# Nanobody variants against an Aspergillus YCII-related domain-containing protein

Target, a YCII-related domain-containing protein from Aspergillus: MSFYRLSRGVPTLPLAKASLPRGVASPRHVGKRSMATANSKKKEFLCILPDKPDALNLRKQVRPAHLEDIKPLVASGRVVAGGAMVERHPEEGEGVPFKGSMMIYTGESIEDVRETLMKDIYAKSGVWDLEKAQIIPFISAIREQLSKR

Starting nanobody, numbered sequentially along the chain: QVQLVESGGGSVQAGGSLRLSCAASGSTSSINIMGWFRQAPGKEREGVAALRTSDGRTYYADSVKGRFTVSLDNAKNTVYLQMNSLKPEDTALYYCAASSLWYFLSNDPLDYDYWGQGTQVTVSA

Folding the sequences together gives this model.
Amino acid sequence: MSFYRLSRGVPTLPLAKASLPRGVASPRHVGKRSMATANSKKKEFLCILPDKPDALNLRKQVRPAHLEDIKPLVASGRVVAGGAMVERHPEEGEGVPFKGSMMIYTGESIEDVRETLMKDIYAKSGVWDLEKAQIIPFISAIREQLSKR
Amino acid sequence: QVQLVESGGGSVQAGGSLRLSCAASGSTSSINIMGWFRQAPGKEREGVAALRTSDGRTYYADSVKGRFTVSLDNAKNTVYLQMNSLKPEDTALYYCAASSLWYFLSNDPLDYDYWGQGTQVTVSA
């Protein structure tokens, strides 16, 4: 999956300068019982997902299916950033030397996120080394797509 | 969707020249890299030359440096491969390829997501 395509159109976390509570609205509005804001699905988790040794060609072969499978996760907000980790930035004329993925999933817990990532074709086909995976609670501050220039 | 159509292949004697063309159509504004690969009988497909559409940067395989030139006509969405000083070992099926997913000038066929049908180049001794 191209890092640049995953970032396009994905909502970023708002900067803290967003307009705040408006003045008191209608105080007489009948309060429905407070549904406490359950935004647990809005928690972000930084996932560092190394590839298994010798998985490079397999990753490249299944990558198109991975990119298609990621699309609904991006659309639903379950993936908010993603990209490839590489051994080095390739020089011209080299193939891309993948070594893993970086993904920011959303979920209620580390276990919820693990369940989601285990469904990825990279997990199921043996590209990712799940025993070395890191799932780290994360708070995004800045996300900008690298320019094509 | 991007479609790539090659032309310009043919037969030539060693020392001769040919110019291949690859016309791109469809969603061509999304193409980051256009390039040429070749495959001789019994061999793996290998990268020959590539061009990045945003800044015109190019890559050439060592075996063709100084003899081949890749160029792009943005107005026609057409990439060219000028092949000079052709050798019998240049005989191969030449493919145009494009990537909308990468901006690196890669020699790996797996980094390209669009392919033409190929055009035959035959160089006789």

All structures and binding outcomes below are computer predictions, not measurements.

(1) The change p.Asn107Lys replaced a CDR3 asparagine that hydrogen-bonded to the backbone of target Gly93 and Gly95 and lay against Gly93 and Glu94. Once it was introduced, predicted binding became far weaker, and the starting design remained the baseline. The variant could not be placed reliably, suggesting that a long, charged side chain suited this stretch of target backbone poorly.

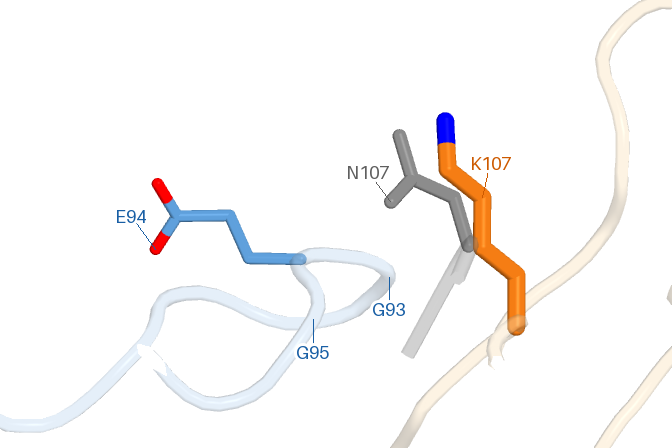
The p.Asn107Lys change (old side chain gray, new orange) beside target Gly93, Glu94 and Gly95 (blue). The close-ups each come from a single predicted structure, whose polar contacts are dashed; only those that persist from model to model count as bonds in the text.

(2) In p.Tyr59Lys/p.Tyr103Asp, CDR2 Tyr59 had rested on target Glu92 and Gly93, while CDR3 Tyr103 had no stable partner. For this variant, modelled association was strongly disfavored relative to the baseline. No dependable binding mode emerged. Losing the ring against the target loop may have mattered, but neither change was tested alone.

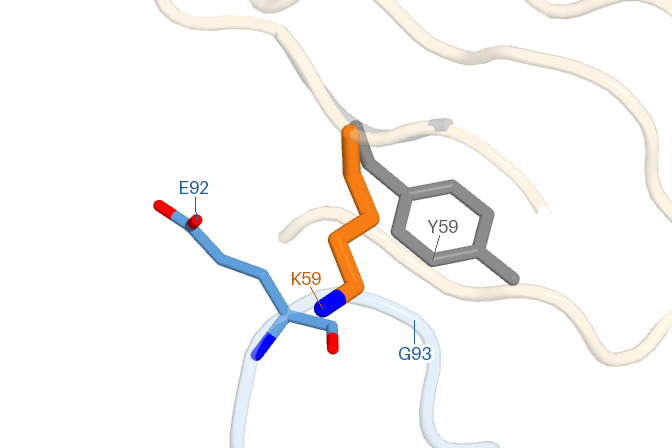
The p.Tyr59Lys change, overlaid on the baseline pose, with target Glu92 and Gly93.

(3) The CDR3 changes p.Leu101Thr/p.Tyr103Phe altered a leucine that grazed target Arg63 and Leu67, and the unengaged tyrosine. The variant was predicted to bind worse and was dropped. Its placement was uncertain, and the sparse original contacts did not explain the loss.

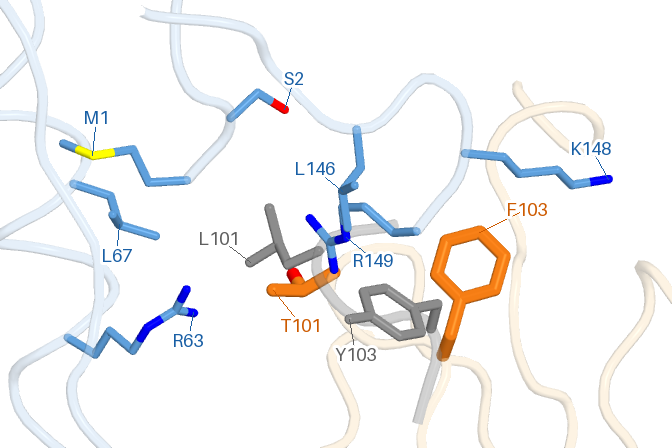
The p.Leu101Thr/p.Tyr103Phe changes, with target residues including Arg63, Leu67 and Arg149.

(4) The change p.Asp111Glu lengthened a CDR3 residue that formed a salt bridge with target Lys60, touched Val96 and hydrogen-bonded to its backbone. In the prediction, it appeared to compromise binding severely. No reliable complex was obtained. Because the charge was conserved, the site probably required the shorter reach of aspartate.

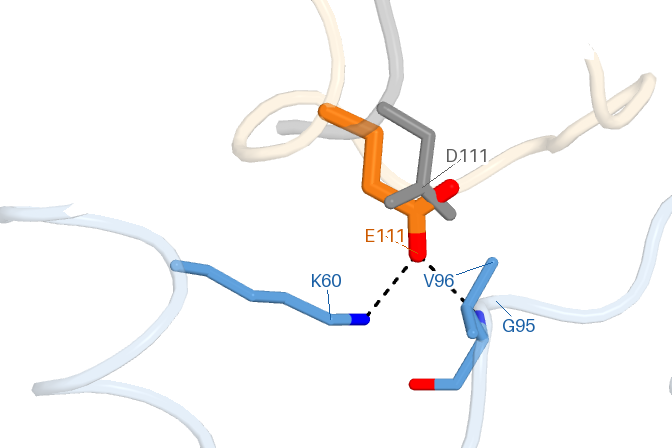
The p.Asp111Glu change with target Lys60, Gly95 and Val96.

(5) Neither CDR3 residue replaced in p.Ser100Met/p.Tyr103Phe had contacted the target consistently. Computed binding was much weaker than that of the baseline. The variant had no well-defined position, and contacts offered no explanation, although the larger methionine might have disturbed the shape of CDR3.

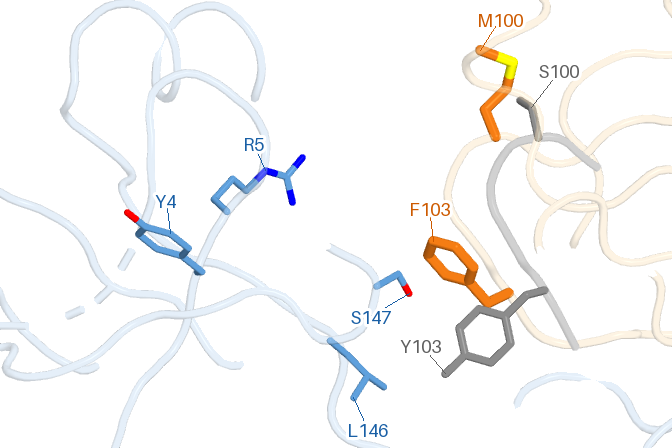
The p.Ser100Met/p.Tyr103Phe changes with target Tyr4, Arg5, Leu146 and Ser147.

(6) In p.Leu101Glu/p.Asp113Tyr, CDR3 Leu101 had only brushed target Arg63 and Leu67, and binder Asp113 had no steady partner. With both changes installed, the nanobody was predicted to be a superior binder and became the baseline. Glu101 formed a salt bridge with target Arg63, while Tyr113 hydrogen-bonded to that arginine and lay against it and Pro64. A complementary charge and an aromatic ring probably made better use of this helical patch, though their contributions were not separated.

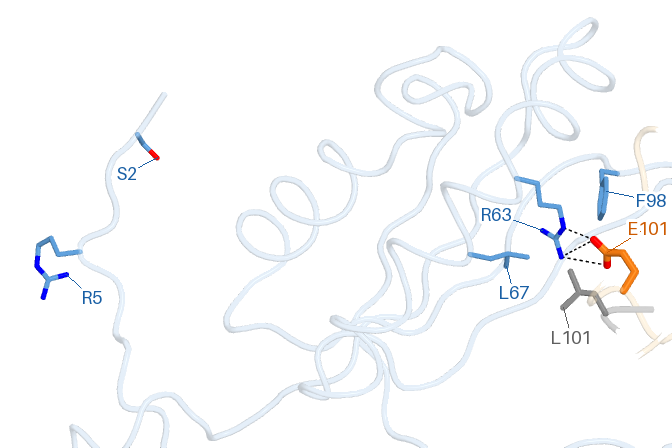
The p.Leu101Glu change, with target residues including Arg63, Leu67 and Phe98.

(7) The change p.Trp102Gly removed a CDR3 side chain that now leaned on target Lys148, having contacted Arg63, Val96 and Phe98 in the starting design. Once it was introduced, predicted binding became tighter, and the variant was carried forward. Gly102 only grazed target Met1, but the nanobody shifted: its Glu101 met target Leu67, and its Ser54 and Asn107 gained hydrogen bonds to the backbone of target Arg149 and Gly95, respectively. Less bulk or more flexibility may have let neighboring residues settle closer.

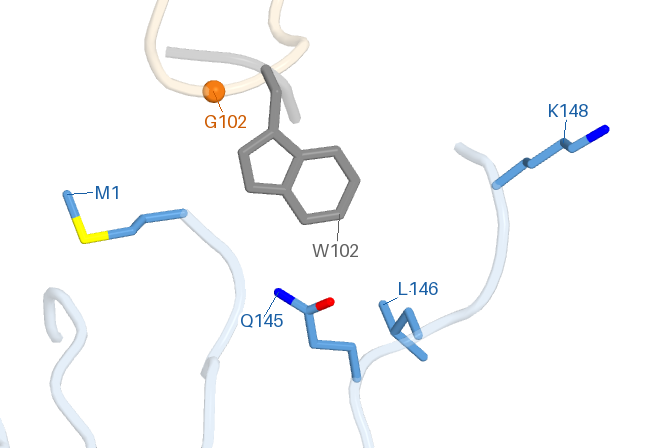
The p.Trp102Gly change with target Met1, Gln145, Leu146 and Lys148.

(8) In p.Arg57His/p.Tyr103Gly, CDR2 Arg57 had lain against target Glu92 in a salt bridge, and binder Tyr103 had skimmed target Arg149. Modelled association was disfavored relative to the baseline. His57 still touched Glu92 but offered a hydrogen bond instead, and Gly103 had no stable contact. Binder Ser54 and Glu101 also lost target Arg149 and Leu67, respectively. The missing charge pair was a plausible cause, although the glycine may have contributed.

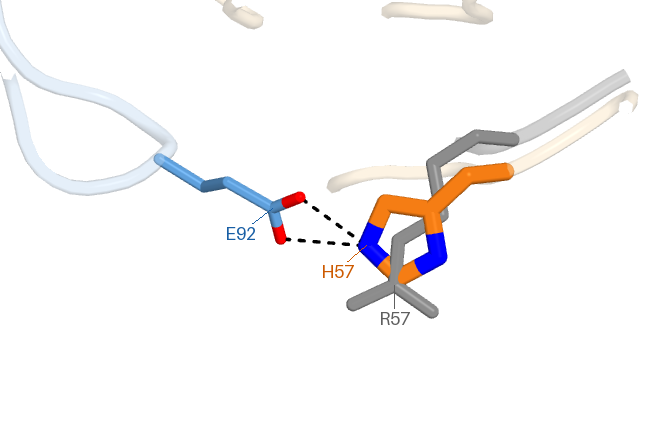
The p.Arg57His change beside target Glu92.

(9) The CDR3 changes p.Gly102Glu/p.Phe104Leu replaced the glycine near target Met1 and a ring resting on target Pro90 and Val96. The variant bound worse in the model and was set aside. Leu104 kept both partners, and Glu102 gained a salt bridge with target Lys148. However, binder Glu101 left target Leu67, and binder Asn107 traded its bond to target Gly95 for a backbone bond to Gly93. As with tryptophan, a side chain at position 102 may have cost more nearby than it gained.

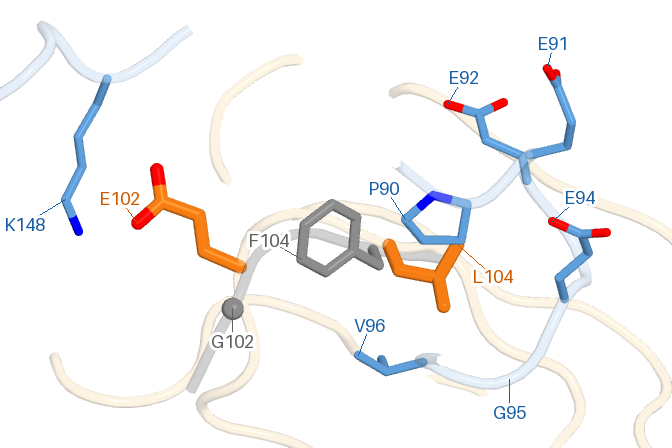
The p.Gly102Glu/p.Phe104Leu changes, with target residues including Pro90, Val96 and Lys148.

(10) The change p.Glu101Leu restored the original residue where glutamate lay against target Leu67. According to the calculation, it appeared to compromise binding greatly. Leu101 made only glancing contact with target Arg63 and Val96, the nanobody moved, and its Ser54 lost the bond to target Arg149. An acid near the positive Arg63 thus seemed preferable, even though this baseline showed no salt bridge between them.

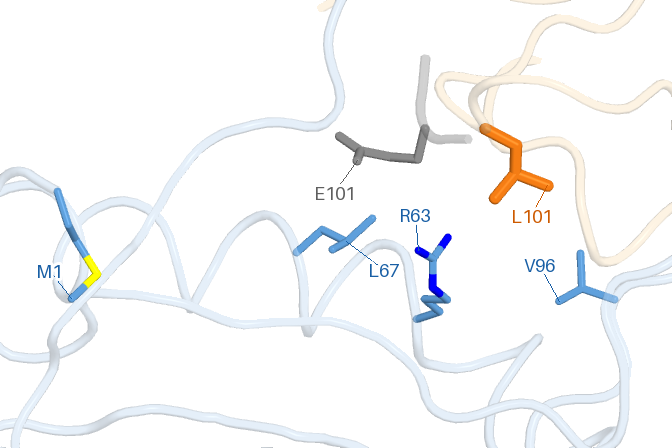
The p.Glu101Leu change with target Met1, Arg63, Leu67 and Val96.

(11) The change p.Asn107Lys recurred on the current baseline, where the asparagine touched target Gly93 and bonded to the backbone of Gly93 and Gly95. Predicted binding was far weaker than that of the baseline. Lys107 lay against Gly93 with a backbone-to-backbone hydrogen bond, but the nanobody shifted, separating its Ser54 from target Arg149 and its Glu101 from target Leu67. Lysine again seemed ill suited here, despite the acidic target residues nearby.

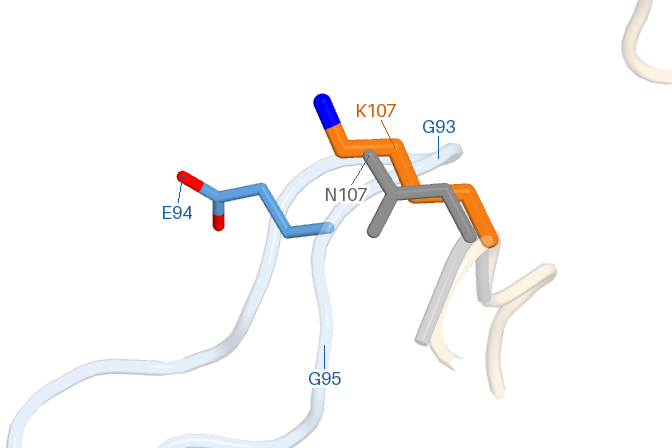
The p.Asn107Lys change beside target Gly93, Glu94 and Gly95.

(12) In p.Leu105Ile/p.Tyr113Asp, CDR3 Leu105 had rested on target Glu92 and paired its backbone with Gly93. Binder Tyr113 had hydrogen-bonded to target Arg63 and covered Pro64 and Leu67. With these changes installed, the nanobody was expected to be a far inferior binder. It could not be positioned with confidence. Branching close to the paired backbone, loss of the ring on the helix, or both could have been responsible.

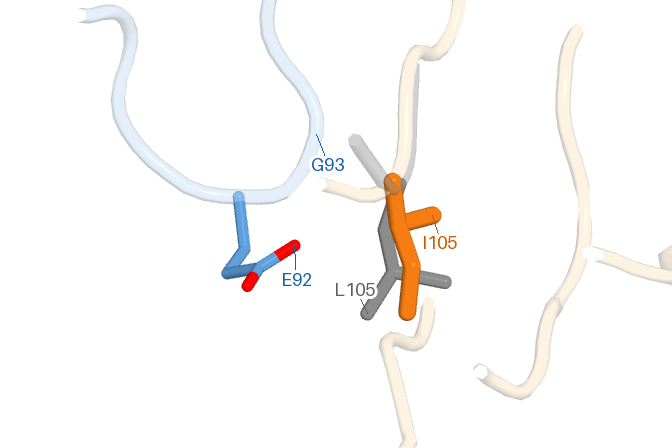
The p.Leu105Ile change with target Glu92 and Gly93.

(13) The change p.Leu110Trp enlarged a CDR3 residue seated against the target's helical Asn57, Lys60 and Gln61. Once it was introduced, the modelled nanobody became a much weaker binder. Trp110 retained Lys60 and Gln61 but not Asn57, the pose shifted, and binder Ser54 lost target Arg149. The indole was probably too large for this site.

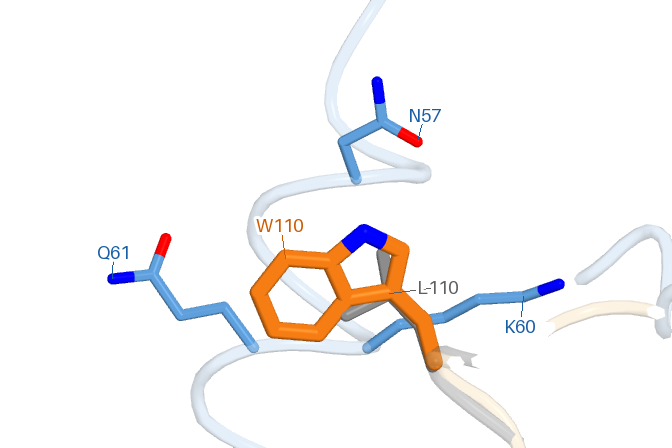
The p.Leu110Trp change with target Asn57, Lys60 and Gln61.

(14) In p.Phe104Val/p.Asn107Phe, binder Phe104 had contacted target Pro90 and Val96, and binder Asn107 had bonded to the backbone of target Gly93 and Gly95. Predicted association was strongly favored over the baseline, which this variant replaced. Val104 lay along target Pro90, Glu91 and Glu92, while Phe107 rested on target Gly93 and paired with its backbone. Binder Arg52 gained a salt bridge with target Glu92, binder Tyr103 a hydrogen bond to target His89, and binder Glu101 contact with target Arg63, although the bond to target Arg149 was lost. Together, the changes seemed to improve the fit around the target loop, but neither could be credited alone.

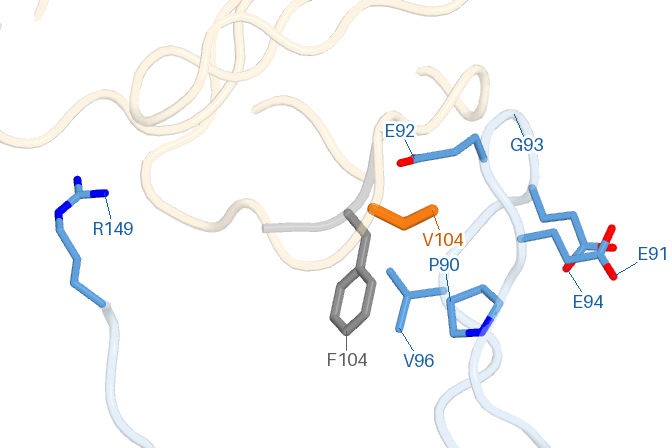
The p.Phe104Val change, with target residues including Pro90, Glu91, Glu92 and Val96.

(15) The changes p.Val104Phe/p.Leu105Asp replaced the valine lying along target Pro90 to Glu92 and a leucine that touched Glu92 and bonded through its backbone to Glu92 and Gly93. The variant was predicted to bind far worse and was discarded. No trustworthy placement was found. Repulsion between binder Asp105 and target Glu92 was a likely factor, although the restored phenylalanine may also have fitted poorly.

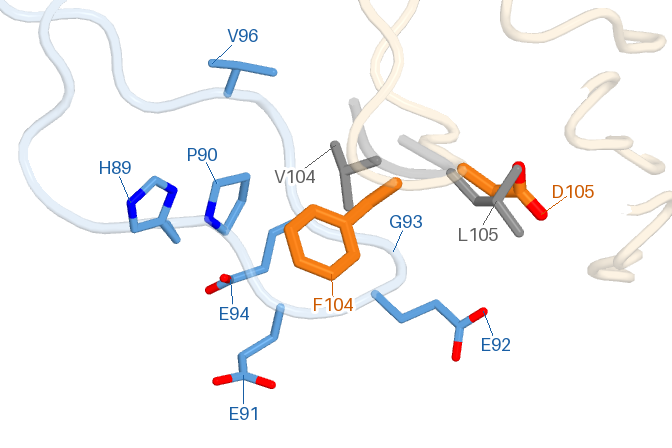
The p.Val104Phe/p.Leu105Asp changes, with target residues including Pro90, Glu92 and Gly93.

The best design was variant 14, which carried p.Leu101Glu/p.Trp102Gly/p.Phe104Val/p.Asn107Phe/p.Asp113Tyr. It was predicted to bind far better than the starting nanobody, with a confidently modelled interface.

Final sequence: QVQLVESGGGSVQAGGSLRLSCAASGSTSSINIMGWFRQAPGKEREGVAALRTSDGRTYYADSVKGRFTVSLDNAKNTVYLQMNSLKPEDTALYYCAASSEGYVLSFDPLDYYYWGQGTQVTVSA

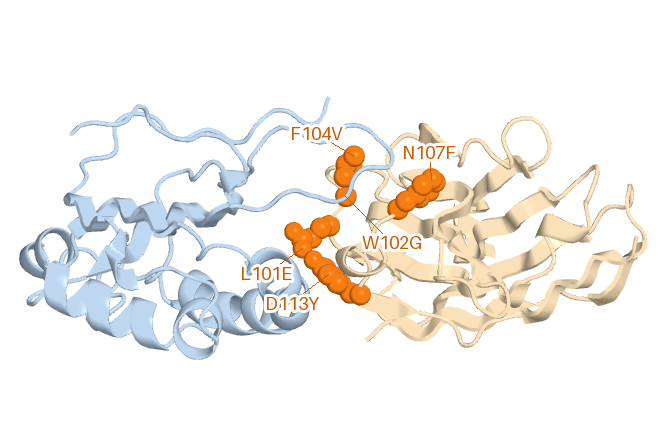
The final complex, with the target pale blue, the binder pale orange and side chains differing from the start as orange spheres.

Overall, the predictions favored a binder that engaged two target surfaces, mainly through CDR3. At the acidic loop from His89 to Val96, binder Arg52 and Arg57 supplied positive charge for target Glu92, while binder Tyr59, Tyr103 and Leu105 provided packing. Binder residues 105 to 107 hydrogen-bonded to the loop's backbone, and compact Val104 was favored in combination with aromatic Phe107. At the helical surface, the predictions favored acids: binder Asp108 and Asp111 for target Lys60, and binder Glu101 for target Arg63. Binder Leu110 and Tyr113 packed alongside them, and glycine did best at position 102.

On their own, lysine at binder position 107, glutamate at 111, tryptophan at 110 and leucine at 101 were each strongly disfavored in the models. Replacing binder Arg57, Tyr59, Tyr103, Leu105 or Tyr113 also accompanied weaker predicted binding, but that evidence came only from paired changes.